# Minibinder design against a Streptomyces PadR family regulator

The target was a PadR family transcriptional regulator from an unclassified Streptomyces, or possibly one domain of it.

Target sequence: MPGFQRGAVRLHILRHAAEKEIHGAWMTEELARHGYQISPGTLYPTLHRLETDGLLVSEQRVVDGRTRRVCKVTKARKQALTEDRRALKELAREVLGDDAP

Starting minibinder, 94 residues: MSEMERLLRRLLARFRRAVRLGVPREDARTVFFAAYYASDVDELADYLAAVYRERGDERLAERLAREIRRRARRDVPDWGEDAFDVAVEVLRGR

A model of the two together, with the target as the first chain:
């Protein structure tokens, strides 16, 4: 995905996550409705990057007796780093390897 | 330590083991993100199927989705870890 299109996709995800909790299947359909064709293999890495940047947080919820995961926009736009975000960045580096130049 | 941080650490341990067992790193990474970000087992199965179809491996895509839906436990808190293990078994058997 080209760099400017990745930026637009990031902003679109953040706009919707600011209004409600989101999950992957819904977000893929919503992006497509706005003309953003995101490949399957790009969505979750994008959510991961937004979370490591401190713009999203993942949560577990119990819905109808089942544990589910959702993402939402963090309330603090200029938030200080937390141990969870730092830990996620450290662990993500191992999972991604040296893909980042 | 938060529940999500605990999940992340458990999935990382599984990722490391999968790589040690010979699962290609890109495959292990794909399963890792699916297990962490999917909202439930069905989304996880659909995500992996879609990724492998895009990569041109329809048979693996179908096998992953089928085995995850059949074998992963849906009603436990660690369903993502459970689905990760199922996916790795399928990947190791190709």
């Amino acid at each position: 995905m080209p760099g400017f299109q990745r930026g637009a996709v990031r902003l679109h995800i953040l706009r919707h996550a600011a209004e409600k909790e989101i999950h992957g299947a819904w977000m893929t359909e919503e992006l497509a409705r706005h003309g953003y064709q995101i490949s399957p293999g790009t969505l979750y890495p994008t959510l991961h990057r937004l979370e490591t940047d401190g713009l999203l947080v993942s949560e577990q919820r119990v819905v109808d007796g089942r544990t589910r995961r959702v993402c939402k926009v963090t309330k603090a736009r200029k938030q200080a780093l937390t141990e969870d975000r730092r830990a996620l960045k450290e662990l993500a580096r191992e999972v991604l390897g040296d893909d980042a130049p | 330590m938060s529940e999500m941080e605990r999940l992340l650490r458990r999935l990382l341990a599984r990722f490391r083991r999968a790589v040690r067992l010979g699962v290609p790193r890109e495959d292990a990474r794909t399963v890792f993100f699916a297990a962490y970000y999917a909202s439930d087992v069905d989304e996880l199965a659909d995500y992996l199927a879609a990724v492998y179809r895009e990569r041109g491996d329809e048979r693996l895509a179908e096998r992953l989705a089928r085995e995850i839906r059949r074998r992963a436990r849906r009603d436990v808190p660690d369903w993502g870890e459970d689905a990760f293990d199922v996916a790795v078994e399928v990947l190791r058997g190709r």

The site covered by the starting design included a target helix bearing Pro40, Tyr44, His48 and Glu51, neighbouring strands bearing Ser58 to Gln60 and Arg66 to Cys71, and part of the target's C-terminal region. All structures and effects on binding were computed with a model, and none was measured. Each variant was made by substituting binder residues in the template, meaning the best design up to that point.

1. Methionine 4 to leucine was combined with glutamate 43 to asparagine, and predicted engagement of the target waned. Met4, in binder helix 1, had rested on target Ser58, Glu59 and Gln60. Glu43, in helix 3, had hydrogen bonded to target His23, Tyr44 and the Gly24 backbone. The variant could not be placed reliably. Both new side chains had less reach, which may have cost these contacts, but their effects were not separated.

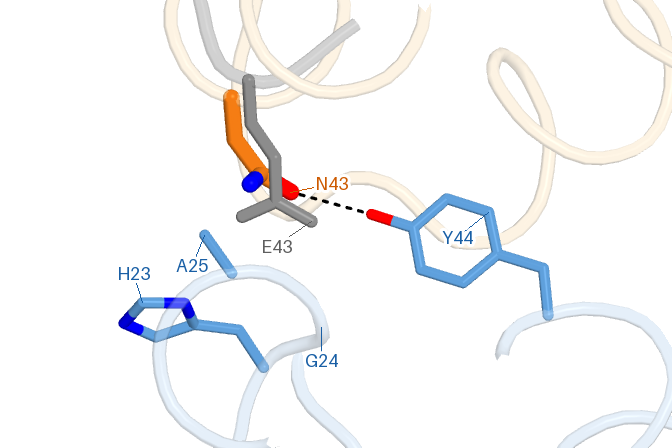
Glutamate 43 to asparagine, with the old side chain in gray, the new one in orange, and target His23, Gly24, Ala25 and Tyr44 in blue. These views use one predicted model apiece and draw its polar contacts as dashes; the discussion ignores those that don't recur across predictions.

2. When alanine 38 to proline and valine 76 to proline were introduced, predicted binding improved, and this variant became the template. In the loop after binder helix 2, Pro38 kept alanine's contact with target Tyr44 and added a backbone hydrogen bond to target Arg69, as did binder Tyr36. Position 76, in another loop, had no lasting contact before or after. Proline restricts the backbone and may have steadied either loop, though neither substitution was tested alone.

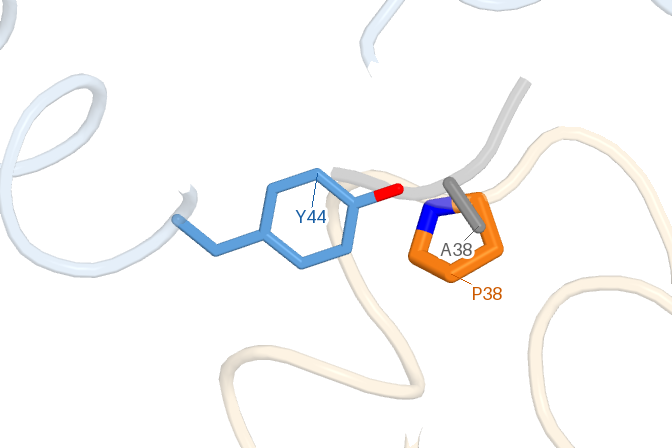
Alanine 38 to proline, beside target Tyr44.

3. Taken alone, tyrosine 37 to glutamate was predicted to bind far less tightly than the template. Tyr37, in binder helix 2, had nestled among target Tyr44, Leu47, His48 and Cys71 and hydrogen bonded to target Glu51. No dependable pose emerged with glutamate, which probably left this largely nonpolar pocket underfilled and brought a negative charge close to Glu51.

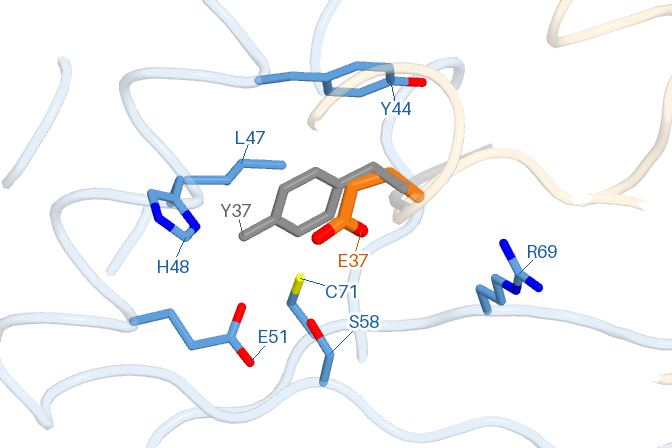
Tyrosine 37 to glutamate, overlaid on the template's pose, among target Tyr44, Leu47, His48, Glu51 and Cys71.

4. After methionine 4 to lysine, the binder was expected to bind much more loosely. Met4 had lain across target Ser58, Glu59, Gln60 and Arg69, whereas the variant's placement was uncertain. Lysine is similarly long and flexible, but its charge may have been poorly tolerated on a packing surface next to target Arg69.

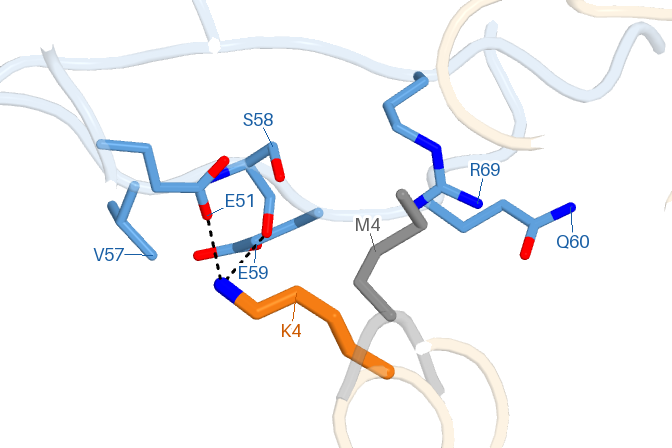
Methionine 4 to lysine, near target Ser58, Glu59, Gln60 and Arg69.

5. Once glutamate 3 to aspartate, methionine 4 to proline and tyrosine 36 to tryptophan were in the sequence, computed affinity was far lower, with no reliable pose. Binder Glu3 had only grazed target Gln60, while Met4 had covered the strands and Tyr36 had touched target Ser58 and hydrogen bonded to target Glu51. Proline lacked methionine's reach and tryptophan lacked tyrosine's hydroxyl, but any of the three substitutions could have been responsible.

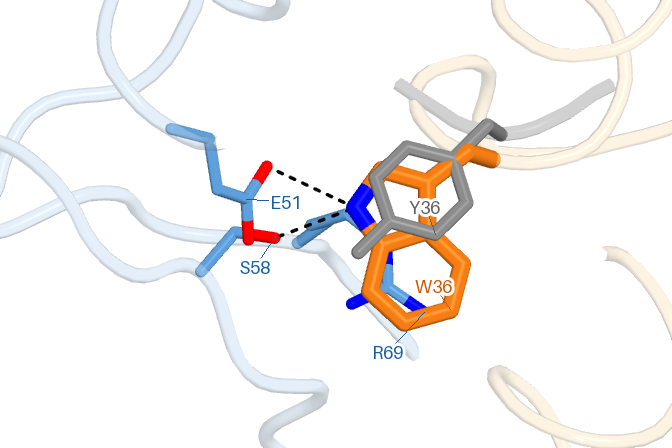
Tyrosine 36 to tryptophan, near target Glu51, Ser58 and Arg69.

6. With glutamate 3 to aspartate as its only substitution, the binder was modelled as holding the target far more loosely. Glu3, at the start of helix 1, had merely brushed target Gln60, yet the variant had no trustworthy placement. Aspartate is generally less suited to helices, but the contacts did not explain so large a drop.

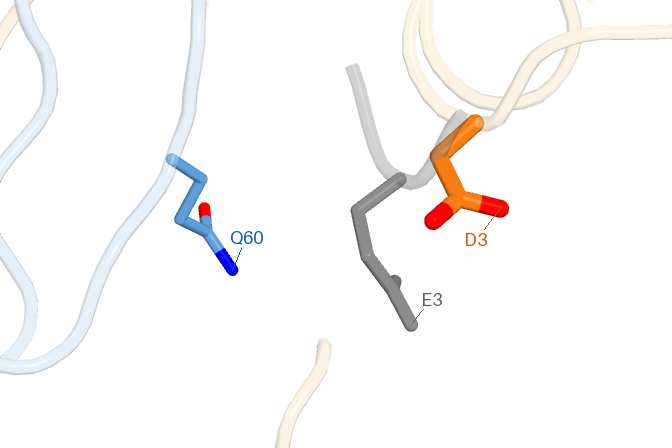
Glutamate 3 to aspartate, overlaid on the template's pose, beside target Gln60.

7. For the phenylalanine 33 to isoleucine variant, predicted engagement of the target intensified, and it became the template. Ile33, in binder helix 2, sat against target Tyr44, Pro45 and His48, just as phenylalanine had. A few contacts elsewhere disappeared, including that of binder Val51 with target Pro40. The smaller, branched hydrophobic side chain may simply have fitted this face of the target helix better.

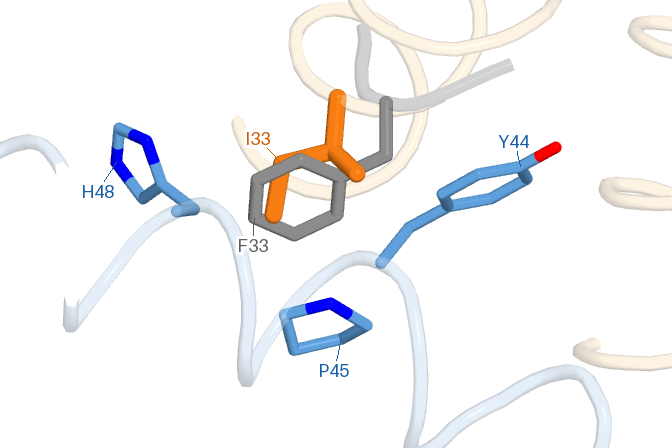
Phenylalanine 33 to isoleucine, against target Tyr44, Pro45 and His48.

8. When alanine 35 to glycine and glycine 80 to alanine were introduced, modelled binding declined sharply and the pose became uncertain. The backbone of binder Ala35 had hydrogen bonded to target Arg69, while Gly80, in helix 5, had made no consistent contact. Glycine could offer the same backbone bond, so a loosening of helix 2 was a plausible cause, although the substitutions were not separated.

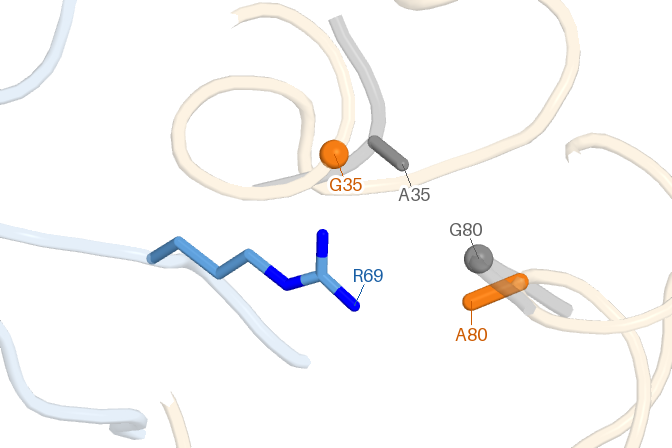
Alanine 35 to glycine and glycine 80 to alanine, overlaid on the template's pose, with target Arg69.

9. Taken together, leucine 8 to arginine and arginine 29 to glutamate gave a variant predicted to bind more tightly, and both were carried forward. Neither old residue had a stable target contact in the template. Arg8, in binder helix 1, now formed a salt bridge with target Glu51. In helix 2, Glu29 lightly touched target His48, and binder Phe32 settled against that same histidine. The new charge pair was an appealing explanation, but its share was not isolated.

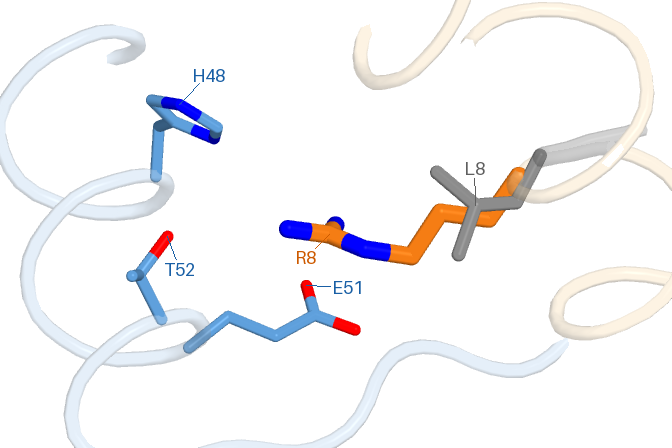
Leucine 8 to arginine, near target His48, Glu51 and Thr52.

10. After proline 77 to glutamate, the binder was expected to bind about as before, and the template was kept. Neither residue at this loop position engaged the target consistently, which probably explained the tolerance for such different chemistry.

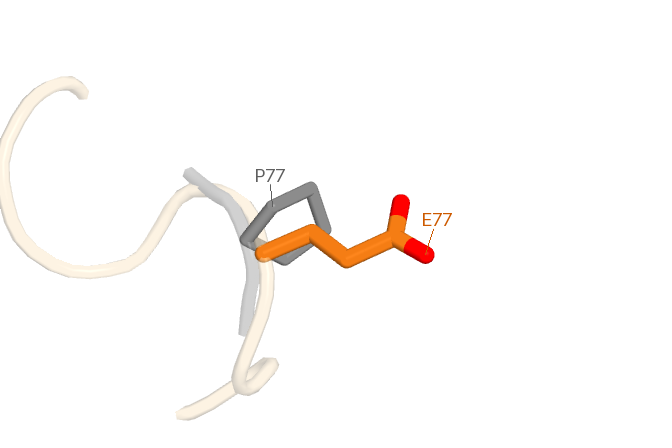
Proline 77 to glutamate, with no target residue near enough to be drawn.

11. Once arginine 8 to lysine, proline 38 to alanine and alanine 50 to serine were in the sequence, predicted affinity was lower. Lys8 did not maintain the salt bridge to target Glu51. Ala38 kept the backbone bond to target Arg69 but lost contact with target Tyr44, while Ser50, in helix 3, still met target Pro40. Arginine's longer reach and broader charged group may have mattered, as may proline's packing.

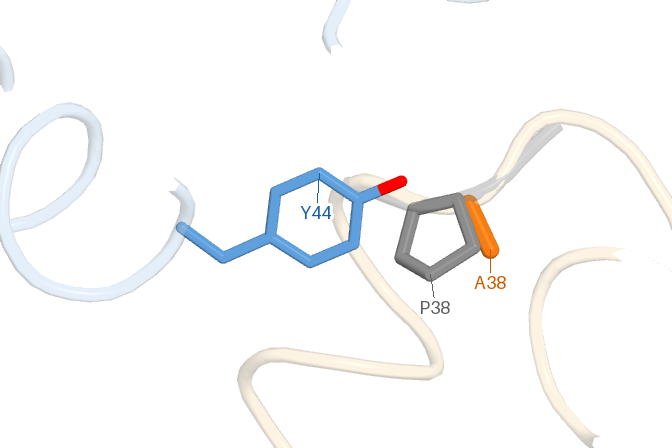
Proline 38 to alanine, beside target Tyr44.

12. With phenylalanine 32 to tyrosine and alanine 35 to leucine in helix 2, the binder was computed to hold the target far more loosely. Tyr32 only skimmed target His48, on which phenylalanine had rested, and Leu35 kept the backbone bond to target Arg69. Binder Tyr36 lost its hold on target Glu51, and binder Met4 lost target Arg69. Added bulk at either position may have displaced these contacts.

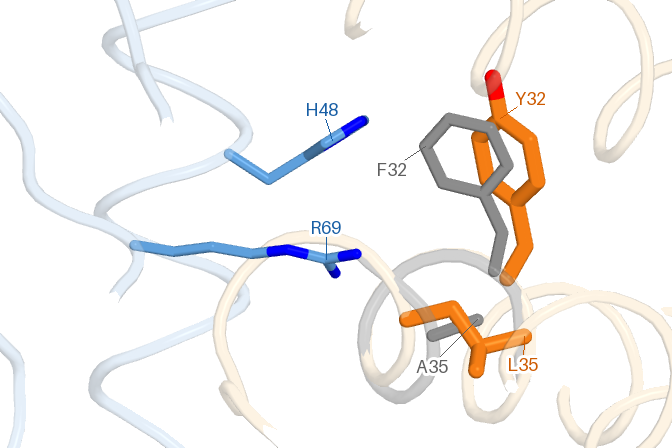
Phenylalanine 32 to tyrosine and alanine 35 to leucine, with target His48 and Arg69.

13. For the variant carrying glutamate 3 to aspartate and arginine 59 to glutamate, predicted engagement persisted essentially unchanged, and the template stayed. Binder position 3 still grazed target Gln60, and binder position 59, in helix 4, had no regular contact in either form. The contrast with variant 6 suggested that the effect of Asp3 depended on the rest of the sequence.

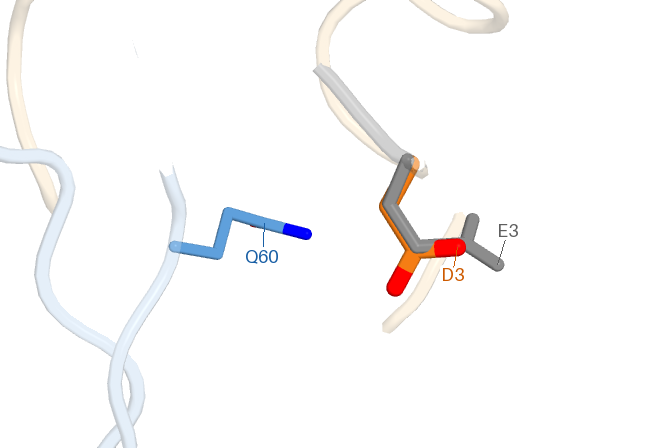
Glutamate 3 to aspartate, beside target Gln60.

14. When valine 31 to alanine and glycine 80 to alanine were introduced, modelled binding held roughly steady, and neither was carried forward. Position 31, in binder helix 2, had no lasting contact either way, and Ala80 gained only a glancing one with target Arg69. This tolerance pointed toward Gly35 as the difficulty in variant 8, without proving it.

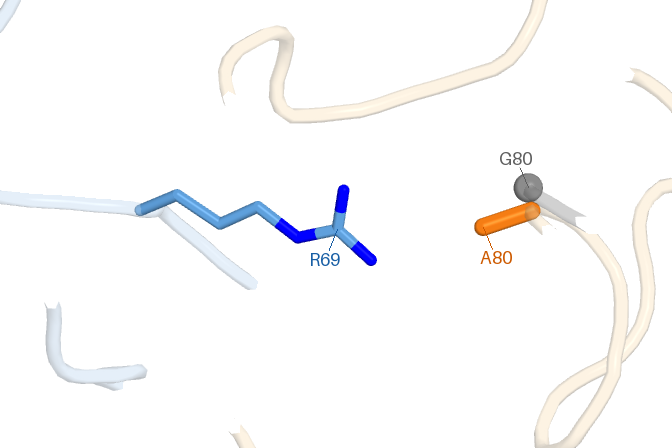
Glycine 80 to alanine, near target Arg69.

15. As a pair, tyrosine 37 to arginine and glutamate 54 to aspartate were predicted to make binding far weaker, and no credible pose remained. Binder Tyr37 had filled its pocket on the target, and Glu54, in helix 3, had hydrogen bonded to the backbone of target Gly41. As in variant 3, a charged side chain probably replaced the ring poorly, though the shorter Asp54 could also have contributed.

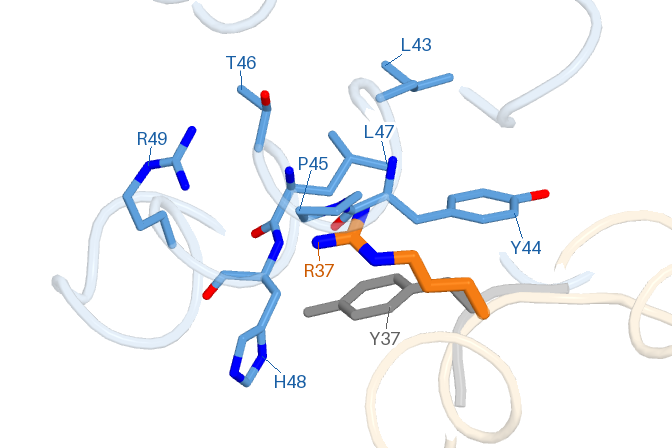
Tyrosine 37 to arginine, overlaid on the template's pose, along target Leu43 to Arg49.

16. After isoleucine 33 to histidine and tyrosine 36 to arginine, the binder was expected to bind much more loosely. His33 touched the same target residues as isoleucine. Arg36 replaced tyrosine's hydrogen bond to target Glu51 with a salt bridge but gave up its packing against target Glu51 and Ser58, and binder Pro38 lost its backbone bond to target Arg69. The charge pair apparently could not offset the lost ring, the more polar position 33, or both.

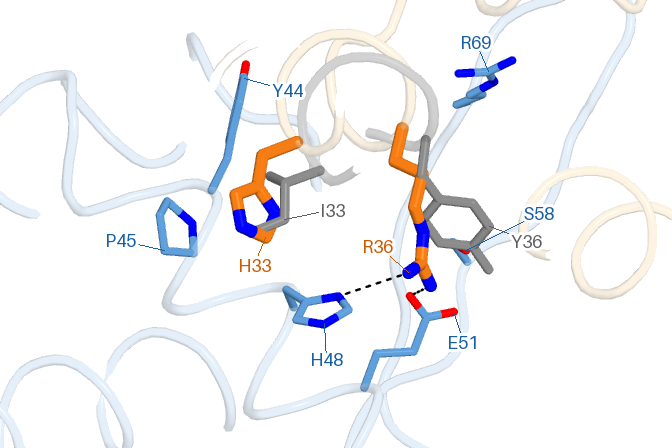
Tyrosine 36 to arginine and isoleucine 33 to histidine, with target Tyr44, Pro45, His48, Glu51, Ser58 and Arg69.

17. Once tyrosine 37 to histidine and alanine 50 to isoleucine were in the sequence, computed affinity was about unchanged, and the template was retained. His37 still lay against target Tyr44, Leu47 and His48, but lost Cys71 and hydrogen bonded to His48 instead of Glu51. Ile50 stayed on target Pro40, and binder Tyr47 gained contact with target Gly41 and Pro45. A smaller ring may have sufficed at position 37, or gains along helix 3 may have masked a loss.

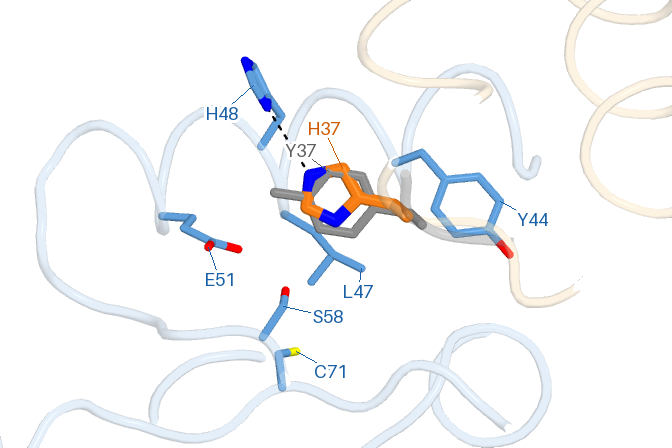
Tyrosine 37 to histidine, among target Tyr44, Leu47, His48, Glu51 and Cys71.

18. With glutamate 3 to asparagine, valine 31 to alanine and leucine 44 to alanine, the binder was predicted to hold the target more tightly, and all three were kept. Asn3 only brushed target Gln60, as glutamate had, and binder positions 31 and 44, in helices 2 and 3, had no stable contact before or after. Elsewhere, binder Glu29 gained packing and a hydrogen bond with target His48, and binder Tyr37 gained packing with target Glu51. The benefit was probably indirect, perhaps a resettling of the helices, and could not be assigned to one substitution.

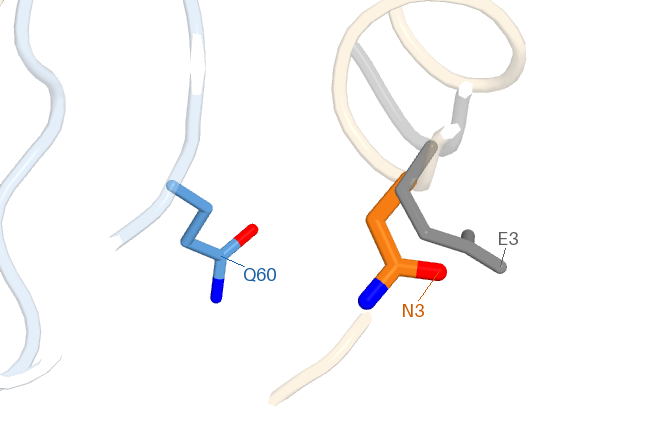
Glutamate 3 to asparagine, beside target Gln60.

Variant 18 was the best design overall, with a confidently modelled interface and far better predicted binding than the starting design. It differed from the start by Asn3, Arg8, Glu29, Ala31, Ile33, Pro38, Ala44 and Pro76.

Final sequence: MSNMERLRRRLLARFRRAVRLGVPREDAETAFIAAYYPSDVDEAADYLAAVYRERGDERLAERLAREIRRRARRDPPDWGEDAFDVAVEVLRGR

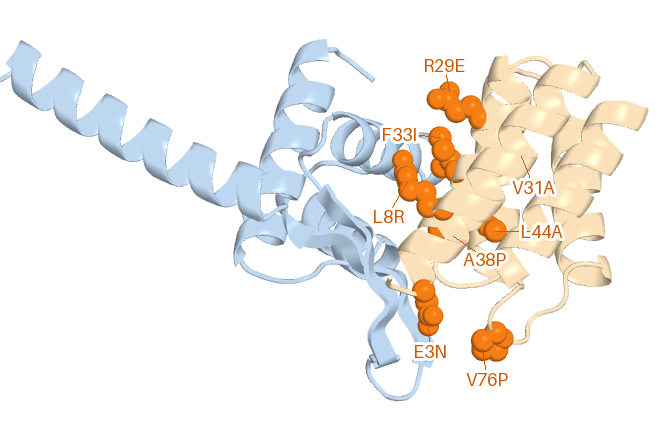
The whole final complex, with the target in pale blue, the binder in pale orange, and side chains that differ from the start as orange spheres.

The predictions favored an interface centred on binder helix 2. This meant an aromatic ring at position 37 for the pocket of target Tyr44, Leu47, His48 and Cys71, and isoleucine over phenylalanine at position 33. The best design also kept Phe32 on target His48 and Tyr36 between target Glu51 and Ser58, with a small Ala35 and a rigid Pro38 presenting backbone to target Arg69.

Around that centre, the favored design placed a long, uncharged Met4 on the target strands, Arg8 opposite target Glu51, and Glu29 against target His48. Its acidic Asp40 and Glu43 met the basic patch of target Arg66 and Arg68, and its Tyr47 covered the target helix near Pro40, though positions 40 and 47 were never varied.

The predictions most clearly disfavored glutamate at binder position 37 and lysine at 4, while aspartate at 3 was harmful in one setting and tolerated in another. On the weaker evidence of combined substitutions, they also argued against arginine at 36 or 37, histidine at 33, glycine at 35, and extra bulk at 32 and 35.